Client: The target is a bacterial phosphotransferase system protein: MKKINILVACGSGIATSTLAADEVKSVCQEYGIDNYQIIKSSMQELQSAAKEADVILTTSVYRGTLSKPYLSVSSFITGINEEKTRAKLGELLQEVTQSNNG

The starting nanobody is: ELQLVESGGGLVQAGGSLTVSCAASGDTSRIQAMGWSRQAPGKERELVAEILNDGGTNYADTVKGRFTISRDNAKNTLYLQMNSLKPEDTAMYYCAAITEYRGWGVPHWGQGTQVTVSG

A model of the two together, with the target as the first chain:
Amino acid sequence: MKKINILVACGSGIATSTLAADEVKSVCQEYGIDNYQIIKSSMQELQSAAKEADVILTTSVYRGTLSKPYLSVSSFITGINEEKTRAKLGELLQEVTQSNNG
Amino acid sequence: ELQLVESGGGLVQAGGSLTVSCAASGDTSRIQAMGWSRQAPGKERELVAEILNDGGTNYADTVKGRFTISRDNAKNTLYLQMNSLKPEDTAMYYCAAITEYRGWGVPHWGQGTQVTVSG
Repeated sequence: MKKINILVACGSGIATSTLAADEVKSVCQEYGIDNYQIIKSSMQELQSAAKEADVILTTSVYRGTLSKPYLSVSSFITGINEEKTRAKLGELLQEVTQSNNG
Repeated sequence: ELQLVESGGGLVQAGGSLTVSCAASGDTSRIQAMGWSRQAPGKERELVAEILNDGGTNYADTVKGRFTISRDNAKNTLYLQMNSLKPEDTAMYYCAAITEYRGWGVPHWGQGTQVTVSG
């Protein structure tokens, strides 16, 4: 099983990066994703950091181009509608795991 | 299903100009950004230029002032005008599009068009 590199990119409010990373770990556990690493970066470093990642999570909305799939997880910071975001993240991680096996 | 087809690559002398194009077809309604990346032999693919749905553009520092990205929304066609070309610009140029899918930004790539700058 290949290791999945999960990038968590924080916007200007970077004090919450630990909370976002903890939620990601919880989702990985719930969805049976066992072999992963969480990489933290700033939004300014996003293009460079994305090269090492398999999936990119942003704590603010990002609408530009990236070489990897990405998802906003701002709800992990706000606490609003976290369950929907957890489900989206879980499905994304499963699809990334399946695609990397090809 | 989104399809991206690049064209317009070729051989050009240093200092010359070239325009590459990318035609998008199929499920284009969810495109939220498009861009060009390039990959030289033995190197990783790098972002060259992007254009967002609001018309905002960004360029790699190595091409600023020489390259211009544009999009014709009526034709779903992305362009990259490349001026003052250098041998270092030699690469396979890939069109990229980001679609929105179930809240995710999902990248799509074309097959690439080769640009070779001699001299």

Consultant: All structures and effects on binding here are computed estimates, not measurements.

Client: Numbering sequentially along each chain, is the binder's Gly103→Ala good or bad for binding?

Consultant: Bad, by a wide predicted margin. This CDR3 glycine only grazes the target's Tyr70, Leu71 and Lys88, yet alanine leaves no reliable binding mode. The loop may need glycine's compactness or backbone freedom.

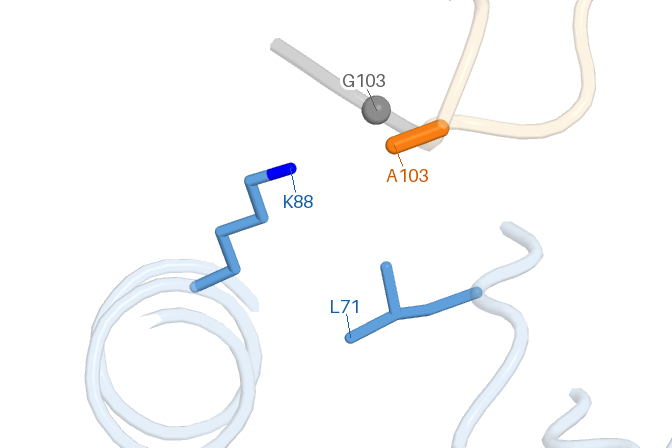
Gly103→Ala near target Leu71 and Lys88, with the old side chain gray, the new one orange and target residues blue. Each close-up shows one of several predicted models, with close polar atoms joined by dashes; the discussion ignores those that don't recur across predictions.

Client: Does Gly105→Val hurt binding?

Consultant: Yes, predicted binding falls sharply. The CDR3 backbone here hydrogen-bonds to the backbone of target Tyr70. With valine the complex becomes uncertain, perhaps because branching so near the backbone disturbs that pairing.

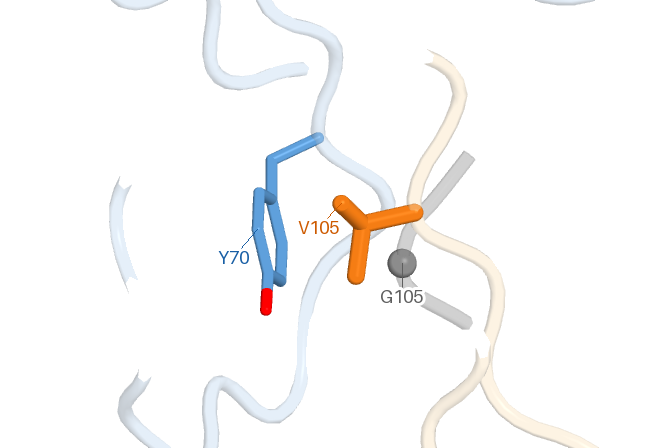
Gly105→Val with target Tyr70.

Client: For my report, what is the expected effect of Glu50→Tyr, Trp104→Tyr and Pro107→Asp together?

Consultant: Expected to diminish binding greatly. In the baseline, Glu50 hydrogen-bonds to target Thr65, Trp104 lies against target Leu71, Glu91, Leu92 and Glu95, and Pro107 meets target Lys68. The candidate has no dependable placement, and no single substitution can be blamed.

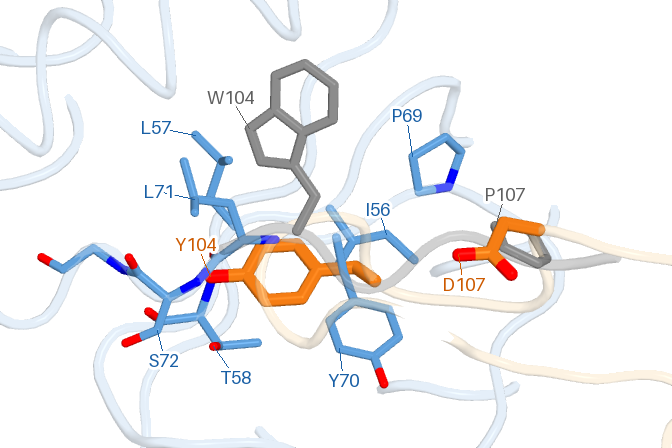
Trp104→Tyr and Pro107→Asp overlaid on the baseline pose, with target Ile56 to Thr58 and Pro69 to Val73.

Client: Claim: the Pro107→Leu candidate and the baseline bind about equally. True or false?

Consultant: False; it is predicted to bind far worse, with no clear docking position. Proline rests against target Lys68, and its ring probably helps hold CDR3 in shape.

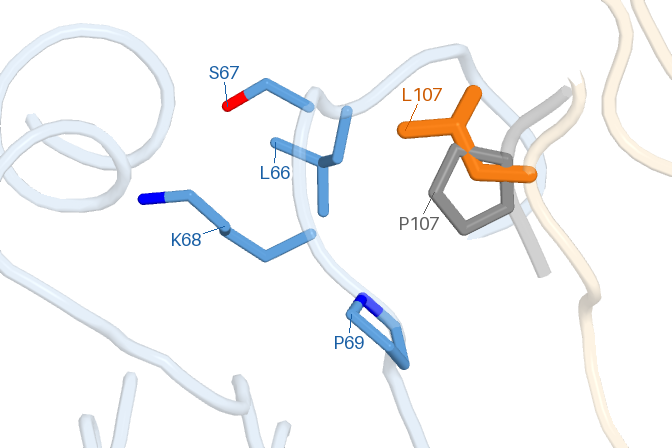
Pro107→Leu overlaid on the baseline pose, with target Leu66 to Pro69.

Client: Good or bad for binding: Gln32→Arg, in CDR1?

Consultant: Good, by prediction, and this becomes the baseline. Glutamine hydrogen-bonds to target Tyr70, whereas arginine merely brushes Tyr62, Arg63 and Tyr70. Binder Trp104 also loses its hydrogen bond to the target's Lys88 backbone, so the contacts don't explain the gain.

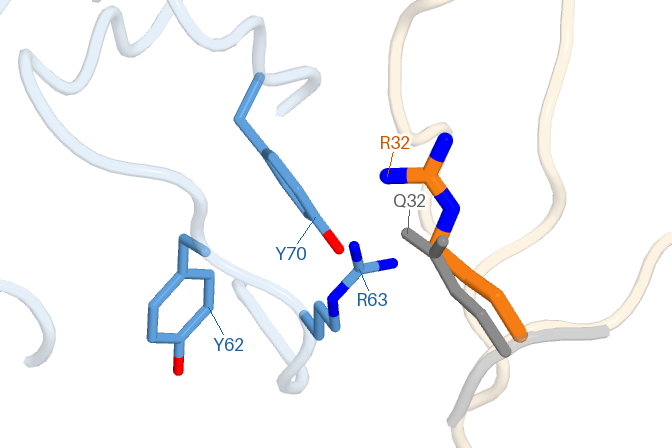
Gln32→Arg with target Tyr62, Arg63 and Tyr70.

Client: Does Arg102→Lys, in CDR3, hurt binding?

Consultant: No, modelled binding is essentially unchanged, so the baseline stays. Both side chains form a salt bridge with target Glu95, suggesting that either positive group can serve.

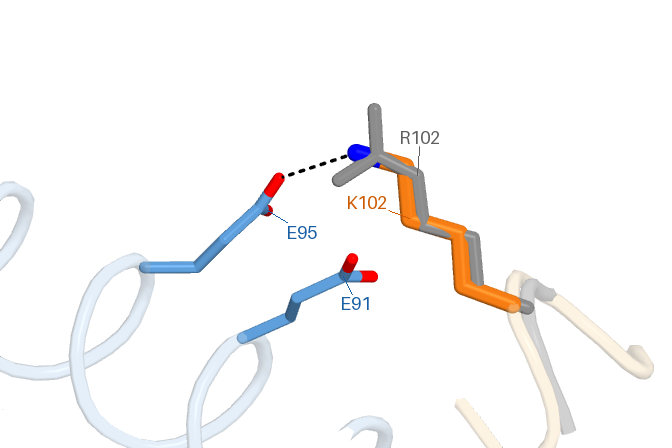
Arg102→Lys with target Glu91 and Glu95.

Client: Briefly, what should I expect from Arg32→Tyr, Glu50→Ser and Gly105→Thr?

Consultant: Much weaker predicted binding, without a trustworthy complex. Serine may be too short to keep glutamate's hydrogen bonds to target Thr65, and threonine branches like valine beside target Tyr70. Neither effect is separable from the loss of Arg32.

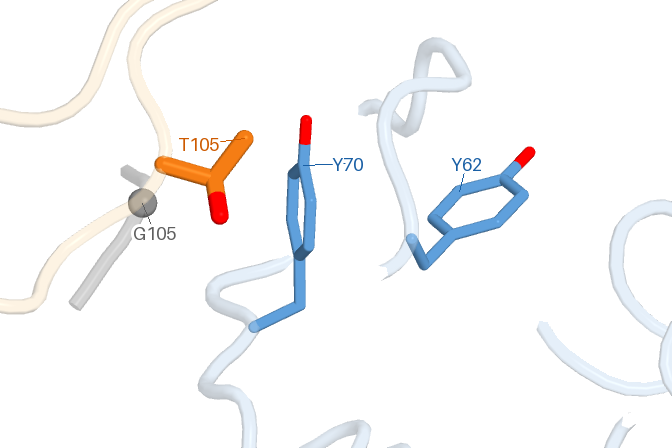
Gly105→Thr with target Tyr62 and Tyr70.

Client: True or false: Tyr101→His leaves binding about equal to the baseline's?

Consultant: True, as predicted, and it is not adopted. This CDR3 tyrosine makes no lasting contact, and histidine only just reaches target Glu95.

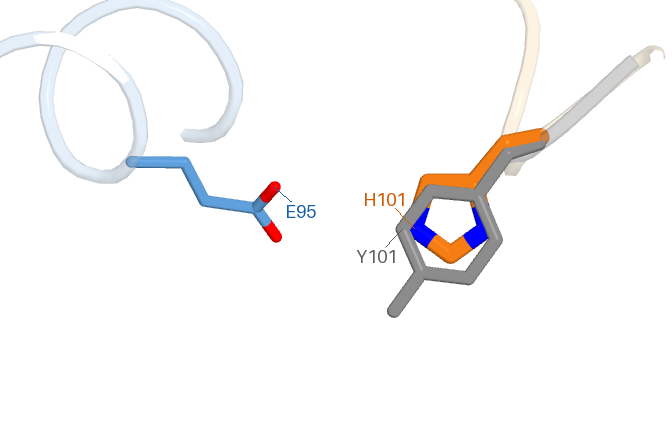
Tyr101→His with target Glu95.

Client: Good or bad: Ala33→Leu, Ile98→Leu and Gly105→Arg together?

Consultant: Bad; predicted binding drops steeply. In the baseline, Ala33 sits against target Gly64, Ile98 against target Thr65 and Tyr70, and Gly105 pairs with that tyrosine's backbone. The candidate finds no convincing fit, and any of these substitutions could be responsible.

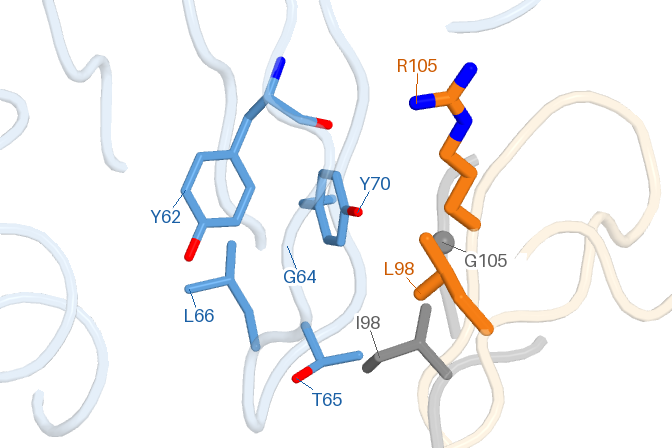
Ile98→Leu and Gly105→Arg with target Tyr62, Gly64, Thr65, Leu66 and Tyr70.

Client: Does Ala33→Gln hurt binding?

Consultant: Yes, severely in the prediction, which no longer places the binder reliably. The CDR1 alanine's methyl group fits against target Gly64, probably leaving little room for anything longer.

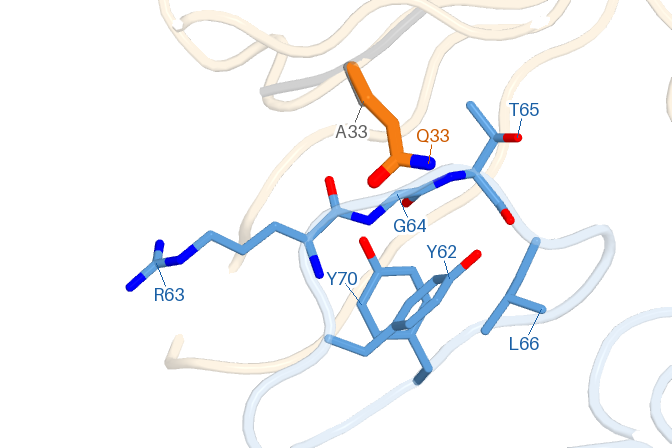
Ala33→Gln overlaid on the baseline pose, with target Tyr62 to Leu66 and Tyr70.

Client: What effect should I report for Arg32→Ile, Ile98→Gln and Arg102→Gln?

Consultant: Expected to diminish binding. Ile32 rests on target Arg63, Gln98 keeps isoleucine's contacts and adds a hydrogen bond to the target's Leu66 backbone, and Trp104 regains its bond to target Lys88. However, Gln102 loses the salt bridge to target Glu95. That loss, or burying a polar group at 98, may outweigh the additions.

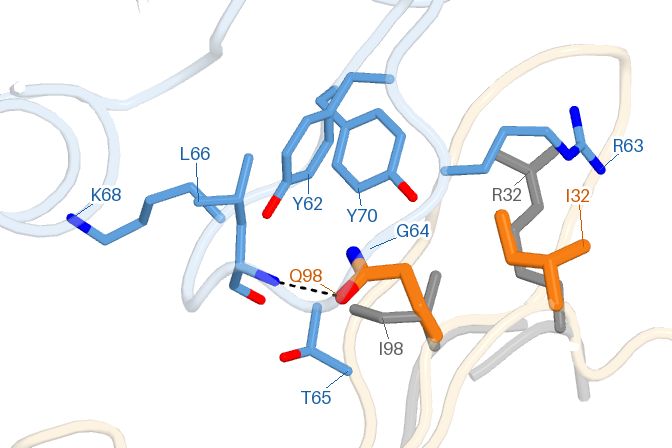
Ile98→Gln and Arg32→Ile with target Tyr62 to Leu66, Lys68 and Tyr70.

Client: Claim: the Gly35→Gln candidate binds about as well as the baseline. True or false?

Consultant: False; computed binding is far worse, and the arrangement uncertain. This CDR1 glycine lightly touches target Thr65, so an added side chain may crowd that loop.

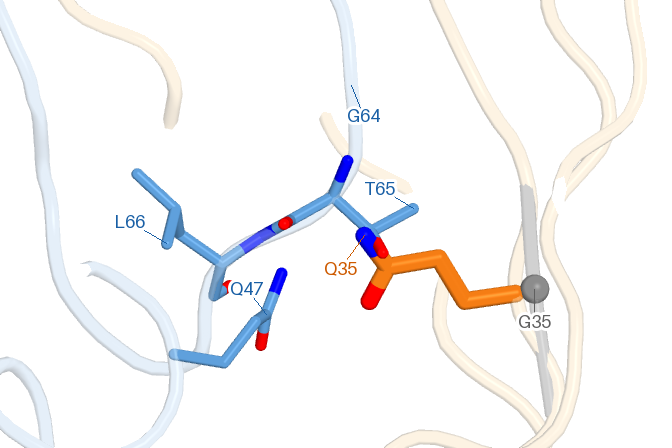
Gly35→Gln overlaid on the baseline pose, with target Gln47 and Gly64 to Leu66.

Client: Good or bad for binding: Glu50→Thr?

Consultant: Bad, with a large predicted loss and no settled complex. The CDR2 glutamate hydrogen-bonds to both the backbone and side chain of target Thr65. Threonine is polar too, but presumably lacks the reach and charge.

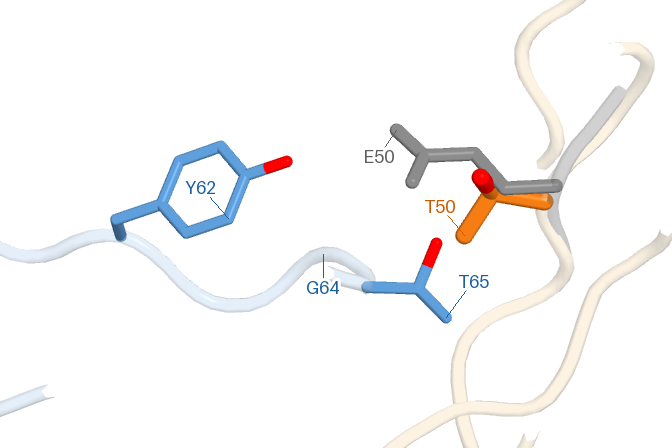
Glu50→Thr with target Tyr62, Gly64 and Thr65.

Client: Does Gly103→Glu hurt binding?

Consultant: Yes, it is predicted to hurt greatly. Glycine skims target Leu71 and Lys88, while glutamate yields no credible placement. Since alanine also fails, the likely problem is having a side chain here at all.

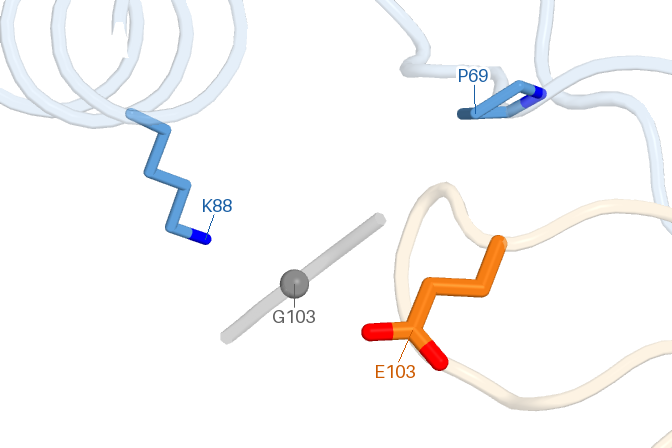
Gly103→Glu overlaid on the baseline pose, with target Pro69 and Lys88.

Client: In short, what is the expected effect of Leu52→Ile, in CDR2?

Consultant: Essentially none is expected, so leucine stays. Leucine grazes target Arg63 and Gly64; isoleucine settles against Arg63, and binder Glu50 gains contact with Gly64. The extra packing brings no evident benefit.

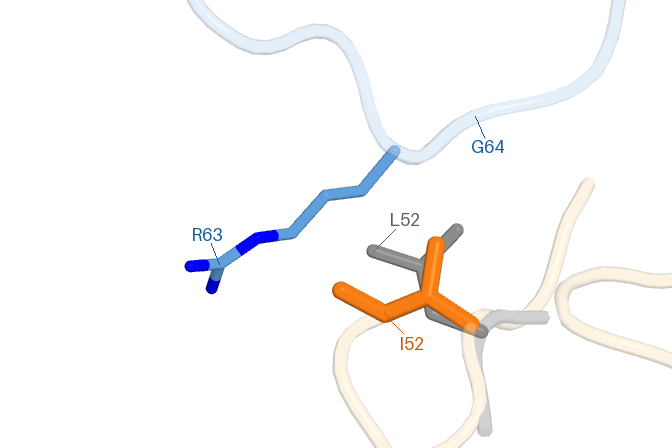
Leu52→Ile with target Arg63 and Gly64.

Client: Claim: a candidate with Gly56→Thr, Tyr101→His and Arg102→Lys roughly matches the baseline. True or false?

Consultant: False; it is predicted to bind better and becomes the baseline. Where arginine bridges only to target Glu95, Lys102 bridges to Glu91 as well and lies against it. His101 brushes target Glu95, Thr56 in CDR2 makes no steady contact, and binder Leu52 now presses on target Gly64. Better charge pairing may help, but the substitutions at 101 and 102 are each neutral alone, so none earns sole credit.

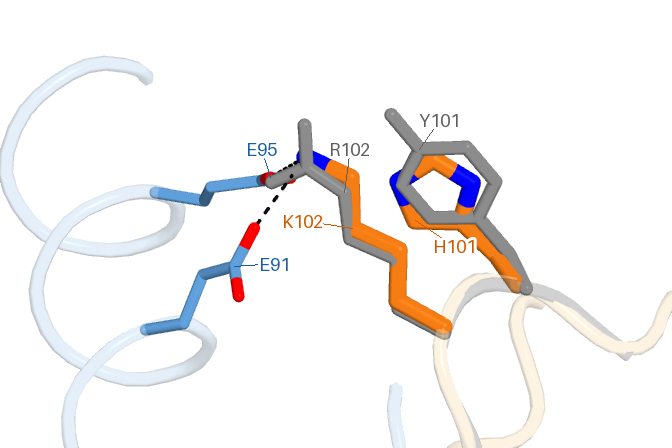
Arg102→Lys and Tyr101→His with target Glu91 and Glu95.

Client: Good or bad: Gly105→Arg by itself?

Consultant: Good, according to the prediction, and it is carried forward. Arginine keeps the backbone hydrogen bond and adds packing against target Tyr70. That apparently outweighs losing Lys102's packing on target Glu91 and a hydrogen bond between the binder's Arg45 backbone and target Lys51. Unlike valine and threonine, arginine is unbranched near the backbone, which may let it fit. The earlier combination containing it may therefore fail through Ala33→Leu or Ile98→Leu, though the baseline differs.

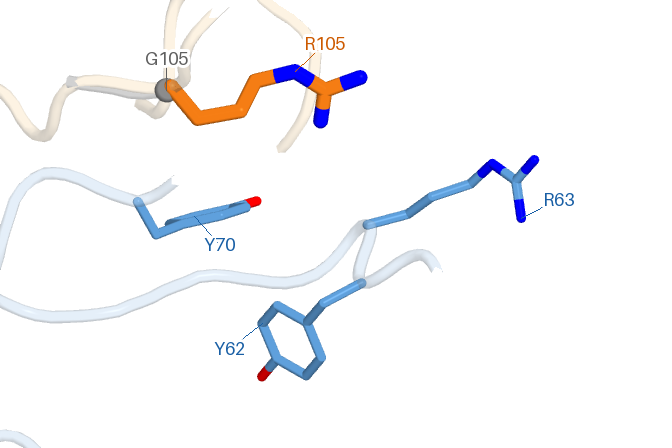
Gly105→Arg with target Tyr62, Arg63 and Tyr70.

Client: Does Pro107→Gln hurt binding?

Consultant: Yes, modelled binding is far weaker, with no well-defined complex. Proline here nestles against target Ser67, Lys68 and Pro69. Polar glutamine and nonpolar leucine both fail, which points to a need for the rigid ring.

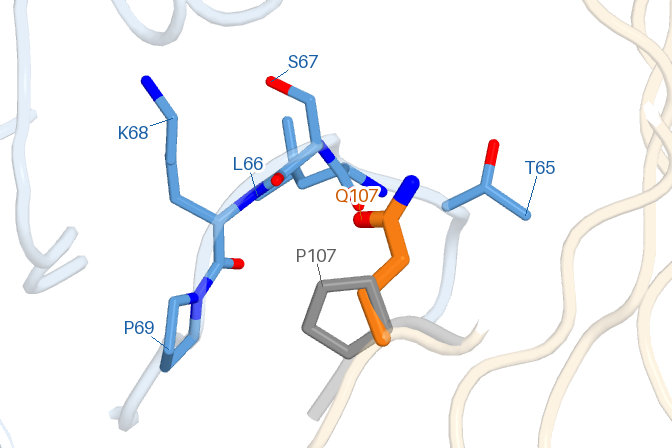
Pro107→Gln overlaid on the baseline pose, with target Thr65 to Pro69.

Client: Which design is best overall?

Consultant: The one carrying Gln32→Arg, Gly56→Thr, Tyr101→His, Arg102→Lys and Gly105→Arg. It is predicted to bind far better than the start, with a confidently modelled interface: ELQLVESGGGLVQAGGSLTVSCAASGDTSRIRAMGWSRQAPGKERELVAEILNDGTTNYADTVKGRFTISRDNAKNTLYLQMNSLKPEDTAMYYCAAITEHKGWRVPHWGQGTQVTVSG

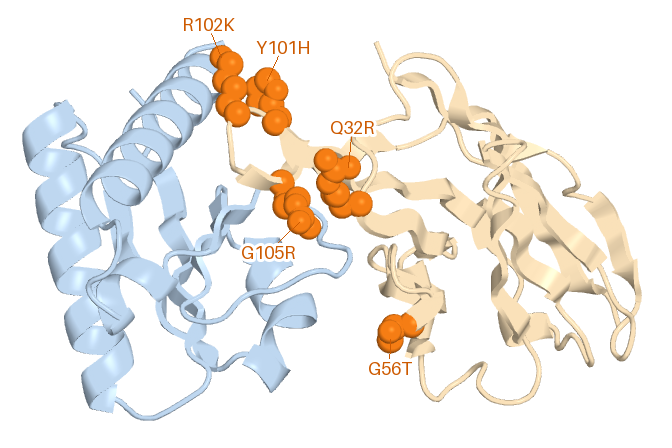
The final complex, with the target pale blue, the binder pale orange and side chains differing from the start as orange spheres.

Client: What does this target want from a binder?

Consultant: Along the target's loop from Arg63 to Pro69, the predictions favor a long hydrogen-bond acceptor in Glu50, leucine or isoleucine at 52, and a rigid Pro107, with Ile98 adding nonpolar packing. At target Tyr70, they favor backbone pairing plus side-chain packing from Arg105. On the helix bearing Glu91 and Glu95, they favor a positive charge at binder position 102, beside the broad ring of Trp104, which is never varied alone. Arg32 is favored for unclear reasons. Framework Glu44, Leu47 and Trp109 complete the interface at target Lys51, Gln47 and Ser67, respectively.

The predictions argue against enlarging the binder's Ala33, Gly35 or Gly103, shortening Glu50, replacing Pro107, or branching next to the backbone at 105.